Student: The target is a cupin domain-containing protein from Rhodocyclales, with this sequence: MIFRHNDMHVEHKTGIHDGQGEVSLRYLIERNTHPNLRLLTWMHVAPGASVGLHHHRLETEYYLLLKGAVRVNDNGSISDMHAGDLLQTASGQGHALENIGDETADLLVFVVTHAEHPLNTRSSV

The starting minibinder is: NLSRSLYMSKKNFEESMREGREMKQEARELLESGEITQEQFDALMKEIEEYKQNVIAMYKISLAAQ

In silico complex, binder last:
């Protein structure tokens, strides 16, 4: 089945996780398509915009940088990511991201949960 | 050239610590109801404690960066 670009839900956020600026999330699939794939999104981060620091619980989140340049807080370590780089944030860890470039940064974002863990089935985004 | 949004605010810290307490309480309720085993409960409590320690460590880093 092909999921068409124009049929996908897009959320526009200002200051996501107490960050700054404009971030949009394109939901590539509906939530709960798989027991353990909670989120699959194409995220757009405007120049100078950020996703504020937050921690993940009973899940692992991946950021794949597709385009642009971002700076991340990787569980306390500040690093730059370039196109093709993957950030993993495991259960209990935190991360933040800032677009340090002058064009929109594109990321594939997905979250894997432990489907057998009752608290994972109750986790929010 | 770091923005403040790369670090943990006091509000974010307090919310994260509250969420840790709520997860522990939910785990106790699941054990009491029989929805999870003691082994699952012990593993869950370990994961929640690791989360809590990561939040505390991140907040200390965030304070030092200010």
């Amino acid at each position: 089945m092909i999921f068409r670009h124009n049929d996908m839900h897009v959320e526009h956020k200002t200051g996501i996780h107490d960050g700054q600026g404009e971030v949009s999330l394109r939901y590539l699939i509906e939530r709960n398509t798989h027991p353990n794939l909670r989120l699959l999104t194409w995220m757009h981060v405007a120049p100078g915009a950020s996703v504020g620091l937050h921690h993940h619980r009973l899940e692992t989140e991946y950021y794949l940088l597709l385009k642009g340049a971002v700076r991340v807080n990787d569980n306390g370590s500040i690093s730059d990511m370039h196109a093709g780089d993957l950030l993993q944030t495991a259960s209990g860890q935190g991360h933040a991201l800032e677009n340090i470039g002058d064009e929109t940064a594109d990321l594939l974002v997905f979250v894997v949960t432990h489907a057998e863990h009752p608290l994972n089935t109750r986790s929010s985004v | 050239n770091l923005s403040r949004s790369l670090y943990m605010s006091k509000k974010n810290f307090e919310e994260s610590m509250r969420e840790g307490r709520e997860m522990k309480q939910e785990a106790r309720e699941l054990l009491e109801s029989g929805e999870i085993t003691q082994e699952q409960f012990d593993a869950l409590m370990k994961e929640i404690e690791e989360y809590k320690q990561n939040v505390i460590a991140m907040y200390k880093i965030s304070l030092a960066a200010q």

Tutor: All the structures and binding effects we discuss are predicted by computation rather than measured.

Student: What does Met8Leu do to the binder?

Tutor: Met8 sits in the binder's opening loop, against the target's Leu53. The variant ranks far worse and is dropped. It has no reliable modelled placement, so I can only suggest that branched leucine fits poorly where flexible methionine lies.

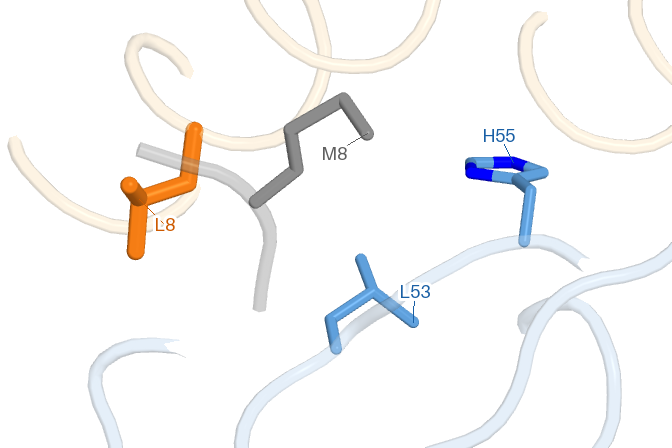
Met8Leu near the target's Leu53 and His55, with the old side chain gray, the new one orange and target residues blue. Here and below, any dashes link polar atoms that lie close in one sampled model; only those that persist from model to model count as bonds in the text.

Student: What about Ile61Val, in the second helix?

Tutor: Ile61 only grazes the target's Gly76. Shortening it is predicted to be harmful, so the starting design stays. The binder's position becomes uncertain, which so faint a contact hardly explains.

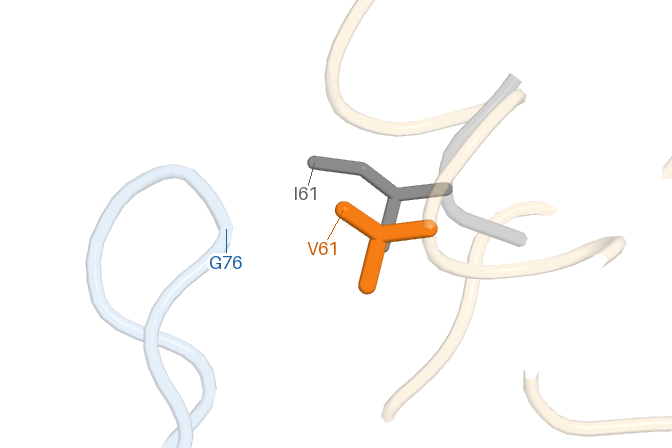
Ile61Val beside the target's Gly76.

Student: How do Ser16Asp and Ile61Lys fare together?

Tutor: Ser16, in the first helix, has no lasting target contact, and Ile61 has that light touch on Gly76. This variant ranks better and becomes the running best. Asp16 lies against the target's His55 and hydrogen-bonds to both its backbone and its side chain, while Lys61 rests on Gly76. The carboxylate plausibly supplies acceptors that serine holds out of reach, though either change could be responsible.

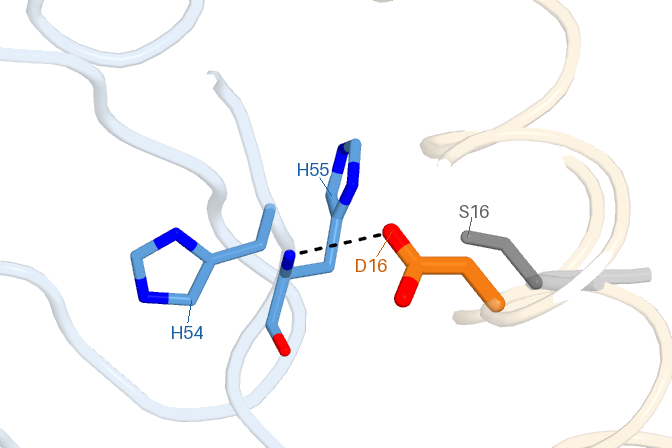
Ser16Asp with the target's His54 and His55.

Student: And Met8Leu on this new background?

Tutor: Met8 now touches the target's His55 as well as Leu53. Leucine is expected to give a weaker binder, so methionine stays. Leu8 reaches only Leu53, and the binder's Asp16 loses part of its hold on His55. Position 8 probably needs enough reach to meet both target residues.

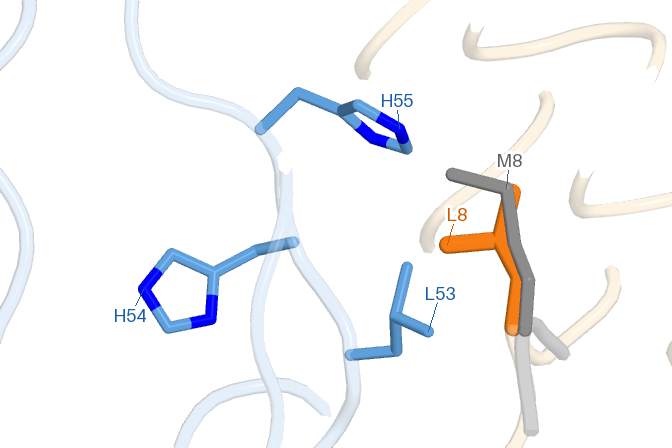
Met8Leu with the target's Leu53, His54 and His55.

Student: What happens with Asn12Asp and Ile48Val?

Tutor: Asn12, in the first helix, hydrogen-bonds to the target backbone at His17 and Leu53. Ile48, in the second, brushes the target's Leu119. The pair is predicted to be very harmful and is discarded. Neither new residue keeps a stable contact. Asparagine can donate hydrogen bonds to backbone carbonyls and charged aspartate cannot, a likely cause, although Val48 may contribute.

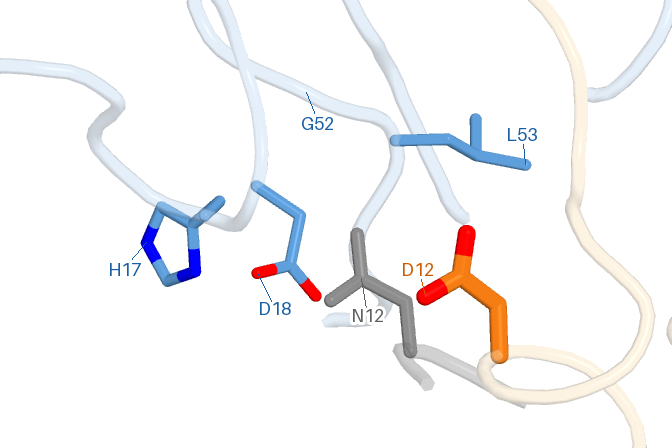
Asn12Asp among the target's His17, Asp18, Gly52 and Leu53.

Student: Suppose we take Asn12Phe with Leu44Ile?

Tutor: Asn12 has those backbone bonds, and Leu44, in the second helix, leans on the target's Leu119. The variant ranks far below the running best and is set aside. No dependable arrangement emerges. Phenylalanine cannot replace the amide's bonds, and isoleucine suits a helix less well than leucine, so both are suspects.

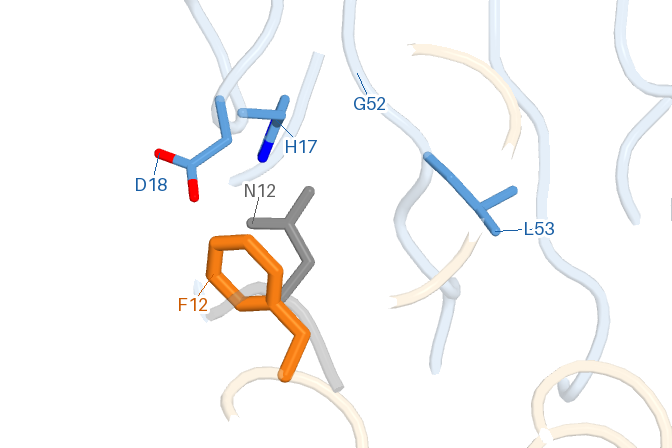
Asn12Phe with the target's His17, Asp18, Gly52 and Leu53.

Student: What do Tyr7Leu and Met23Leu do?

Tutor: Tyr7, in the opening loop, skims the target's Leu53, Asn73 and Ile78. Met23, in the first helix, lies against its Arg57, Leu58 and Leu119. A stronger binder is expected, and both changes are carried forward. Leu7 just brushes Leu53, and Leu23 keeps Arg57 and Leu119. Arg57 also gains a salt bridge from the binder's Asp16 and a hydrogen bond from its Tyr51. The benefit may therefore come indirectly, from better seating around that arginine.

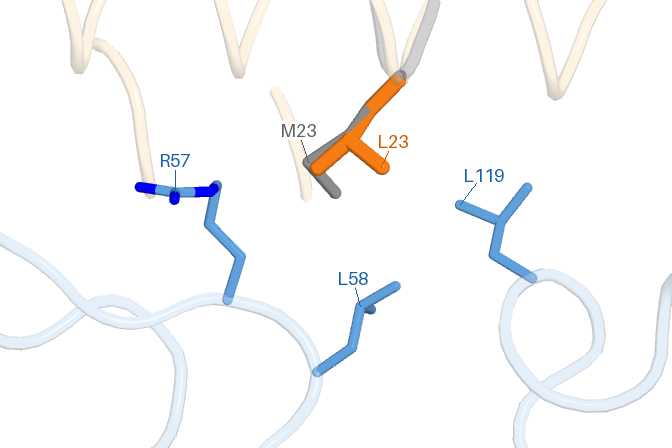
Met23Leu with the target's Arg57, Leu58 and Leu119.

Student: How about Asn12Gln with Tyr51Met?

Tutor: Asn12 still bonds to the target backbone. Tyr51, in the second helix, touches the target's His55, Arg57 and Gly92 and hydrogen-bonds to Arg57. This combination ranks worse and is not kept. Gln12 bonds to His17 and touches His54 but misses the Leu53 backbone. Met51 loses His55 and the bond to Arg57. The longer amide may overshoot, and methionine lacks tyrosine's ring and hydroxyl.

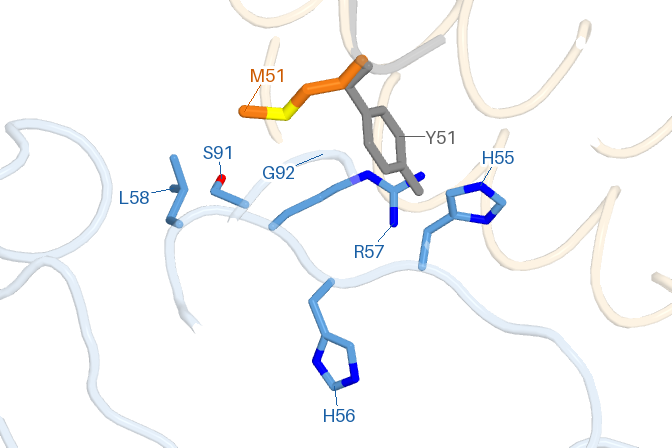
Tyr51Met with the target's His55, His56, Arg57, Leu58, Ser91 and Gly92.

Student: What follows from Asp16Gly and Lys61Ile?

Tutor: Asp16 engages the target's His55 and Arg57, and Lys61 now hydrogen-bonds to the backbone of its Gly76. A much weaker binder is expected, so both residues stay. Neither replacement holds on to the target. Losing these polar links is the likely reason, and glycine may also loosen the helix.

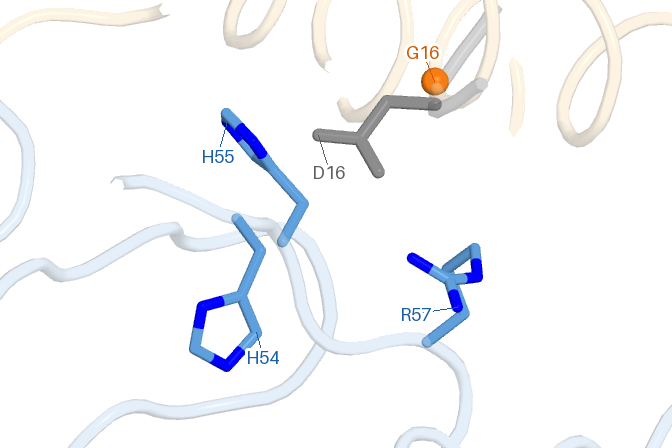
Asp16Gly with the target's His54, His55 and Arg57.

Student: What does Leu6Tyr do by itself?

Tutor: Leu6, in the opening loop, nestles among the target's Arg71, Val72, Ile78, Ala96, Leu97 and Glu98, with a backbone hydrogen bond to Asn73. Tyrosine ranks far worse and is rejected. It keeps the backbone bond and adds a hydrogen bond to Glu98, but loses Ala96 and Leu97, while the binder's Ser3 and Ser5 let go of Glu98. The ring seems too large to settle as leucine does.

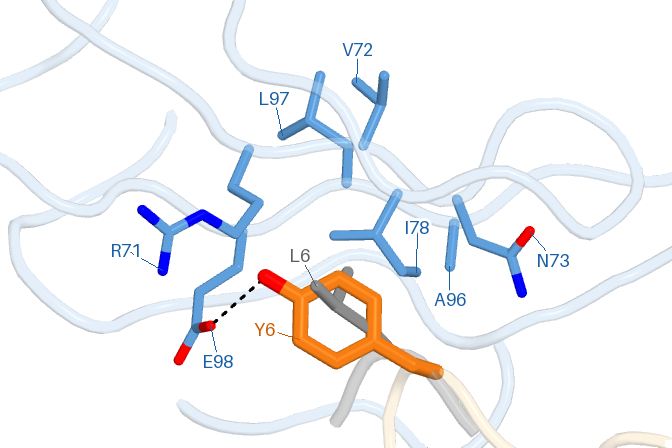
Leu6Tyr with the target's Arg71, Val72, Asn73, Ile78, Ala96, Leu97 and Glu98.

Student: And Leu6Ala together with Leu30Phe?

Tutor: Leu6 fills that pocket on the target's strands, while Leu30, in the first helix, touches the target's Arg122. These changes are predicted to be very harmful, and neither is retained. Ala6 reaches only Ile78 and loses the Asn73 bond. Phe30 meets the target's Pro118 and Leu119. An underfilled pocket is the natural inference, though the ring's effect cannot be separated.

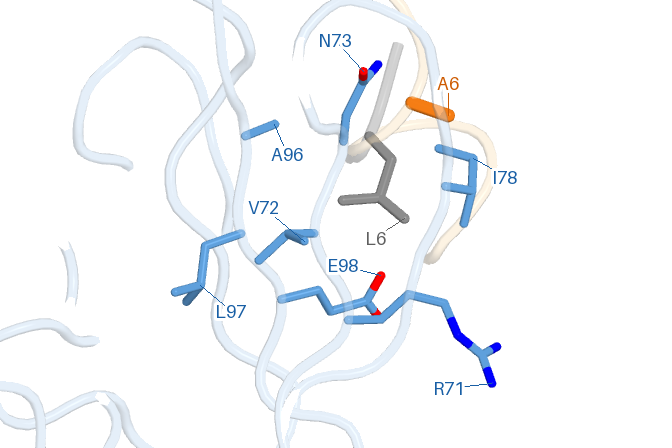
Leu6Ala with the target's Arg71, Val72, Asn73, Ile78, Ala96, Leu97 and Glu98.

Student: What about Leu7Val and Glu35Trp?

Tutor: Leu7 lightly touches the target's Leu53, and Glu35, in the loop between the helices, grazes its Arg122. The variant ranks worse, leaving the running best unchanged. Val7 still brushes Leu53, and Trp35 finds no lasting partner. These contacts do not explain the decline.

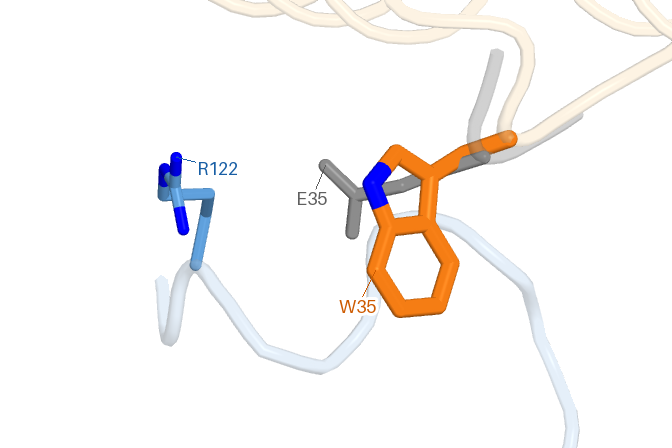
Glu35Trp near the target's Arg122.

Student: How does Leu6Val combine with Met8Leu?

Tutor: Leu6 occupies its pocket, and Met8 spans the target's Leu53 and His55. The pair is expected to give a much weaker binder and is dropped. Its placement is unreliable. Met8Leu is already unfavorable alone, and the shorter valine may add to that by leaving the pocket partly empty.

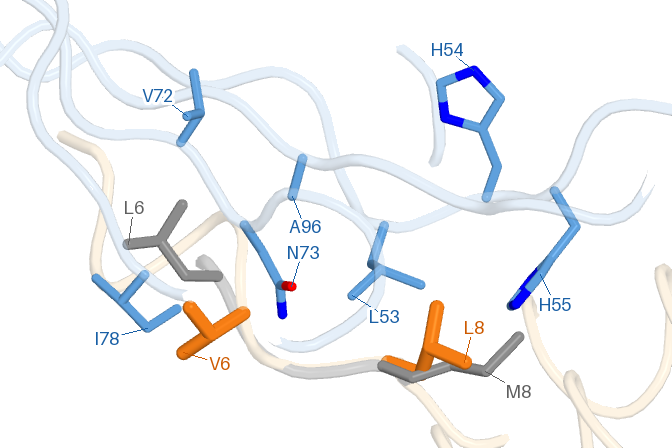
Leu6Val and Met8Leu laid onto the earlier design's pose, with the target's Leu53, His54, His55, Val72, Asn73, Ile78 and Ala96.

Student: What is the effect of Ser3Ala and Ile48Asn?

Tutor: Ser3, in the opening loop, hydrogen-bonds to the target's Glu98, and Ile48 brushes its Leu119. The changes are predicted to be harmless, but bring no clear gain and are not adopted. Ala3 loses the bond, and Asn48 grazes the target's Arg57. Elsewhere the binder's Asp16 loses its salt bridge, while its Glu26 forms one with the target's Arg122. Gains may offset losses, or these particular links may matter little.

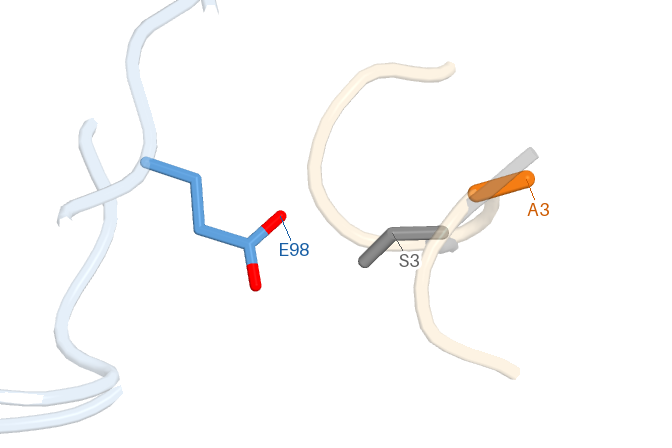
Ser3Ala beside the target's Glu98.

Student: And Glu35Gln alone?

Tutor: Glu35 has only its faint contact with the target's Arg122. Glutamine is predicted to be helpful and joins the running best. It makes no stable target contact, but the binder's Leu23 and Leu44 gain the target's Leu58, and Leu44 takes over from the binder's Glu47 against the target's His117. Removing the charge may let the helices settle differently, though the local contacts give no direct explanation.

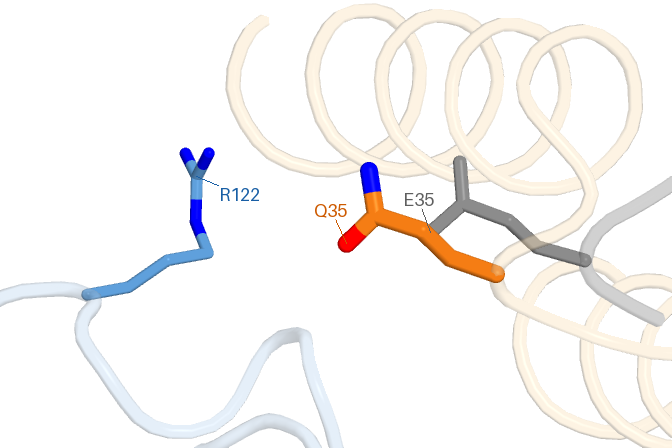
Glu35Gln near the target's Arg122.

Student: What happens with Asn12Tyr and Leu23Ile?

Tutor: Asn12 bonds to the target backbone at His17 and Leu53, and Leu23 rests against the target's Arg57, Leu58 and Leu119. This variant ranks far worse and is discarded. The model cannot place it with confidence. A bulky ring probably fits the asparagine's site poorly, as with phenylalanine, but isoleucine could also disturb the helix.

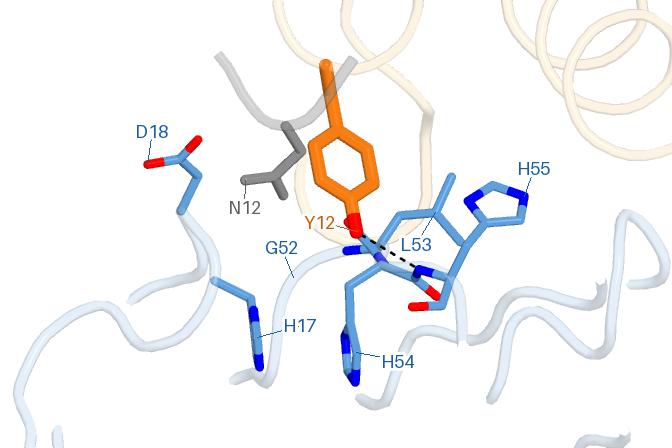
Asn12Tyr with the target's His17, Asp18, Gly52, Leu53, His54 and His55.

Student: How about Asp16Tyr with Glu19Thr?

Tutor: Asp16 holds the target's His55 and Arg57. Glu19, a helical turn along, touches Arg57 and forms a salt bridge with the target's Arg122. A much weaker binder is expected, so neither change stays. No trustworthy complex emerges. Tyrosine may crowd His55 while giving up the carboxylate's bonds, and threonine is less suited to a helix.

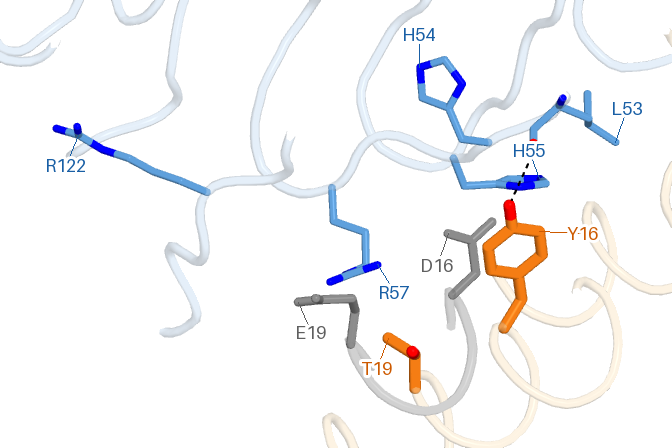
Asp16Tyr and Glu19Thr with the target's Leu53, His54, His55, Arg57 and Arg122.

Student: What do Leu2Ile and Glu19Gln do?

Tutor: Leu2, near the binder's tip, touches the target's Ile78, and Glu19 has those contacts with Arg57 and Arg122. The variant ranks better and becomes the running best. Ile2 keeps Ile78, and Gln19 keeps Arg57 but loses the salt bridge. That bridge appears dispensable, yet the contacts show neither why the pair helps nor which change matters.

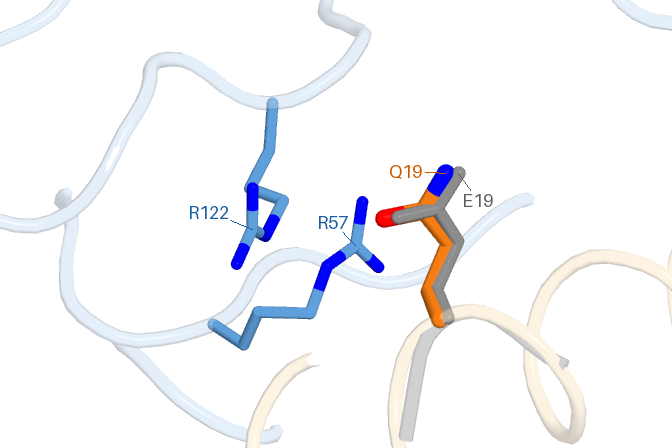
Glu19Gln with the target's Arg57 and Arg122.

Student: And Met8Phe?

Tutor: Met8 lies across the target's Leu53 and His55. Phenylalanine ranks about the same, so methionine is retained. The ring touches both residues, and the binder's Glu47 gains a hydrogen bond to the target's His117. Phenylalanine apparently has the reach that leucine lacks.

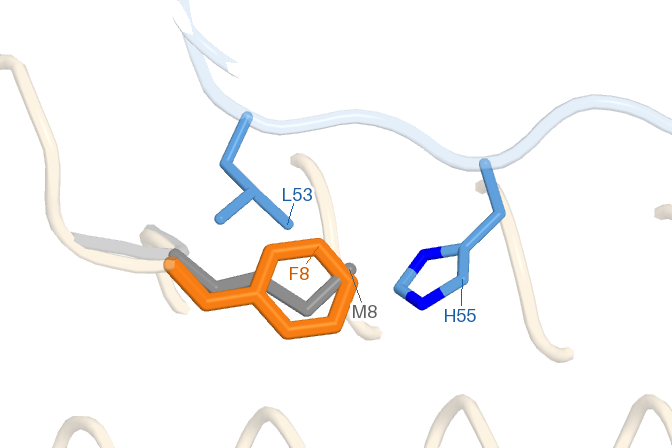
Met8Phe with the target's Leu53 and His55.

Student: Which design is best overall?

Tutor: The one carrying Leu2Ile, Tyr7Leu, Ser16Asp, Glu19Gln, Met23Leu, Glu35Gln and Ile61Lys. It ranks far better than the start, and its interface is predicted with confidence: NISRSLLMSKKNFEEDMRQGRELKQEARELLESGQITQEQFDALMKEIEEYKQNVIAMYKKSLAAQ

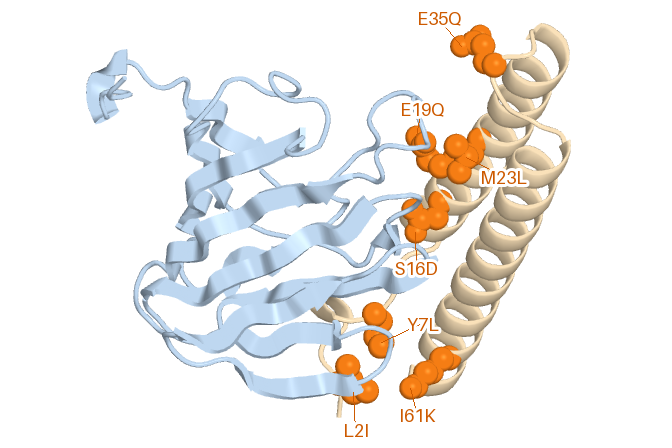
The whole final complex, with the target pale blue, the binder pale orange and side chains that differ from the start as orange spheres.

Student: So what does this target want from a binder?

Tutor: The predictions favor a well-fitted opening loop, with leucine at binder position 6 in the pocket around the target's Val72, Ile78 and Ala96, and methionine or phenylalanine at 8 spanning its Leu53 and His55.

Along the helices, they favor asparagine at 12 for the target backbone, aspartate at 16 and tyrosine at 51 for the target's His55 and Arg57, and lysine at 61 for its Gly76. Leucines at 23 and 44 cover the nonpolar patch around the target's Leu58 and Leu119. Those preferences come from paired changes, so each is less certain. The binder's Met58 also lies against the target's Leu53 and His55, but is untested. Neutral glutamine suits binder position 35 and is accepted at 19.

They argue against tyrosine at 6, leucine at 8 and, with 61 still nonpolar, shortening isoleucine to valine. With less certainty, they also disfavor shrinking Leu6 or replacing Asn12 or Asp16, whose compact polar groups appear well matched to the target.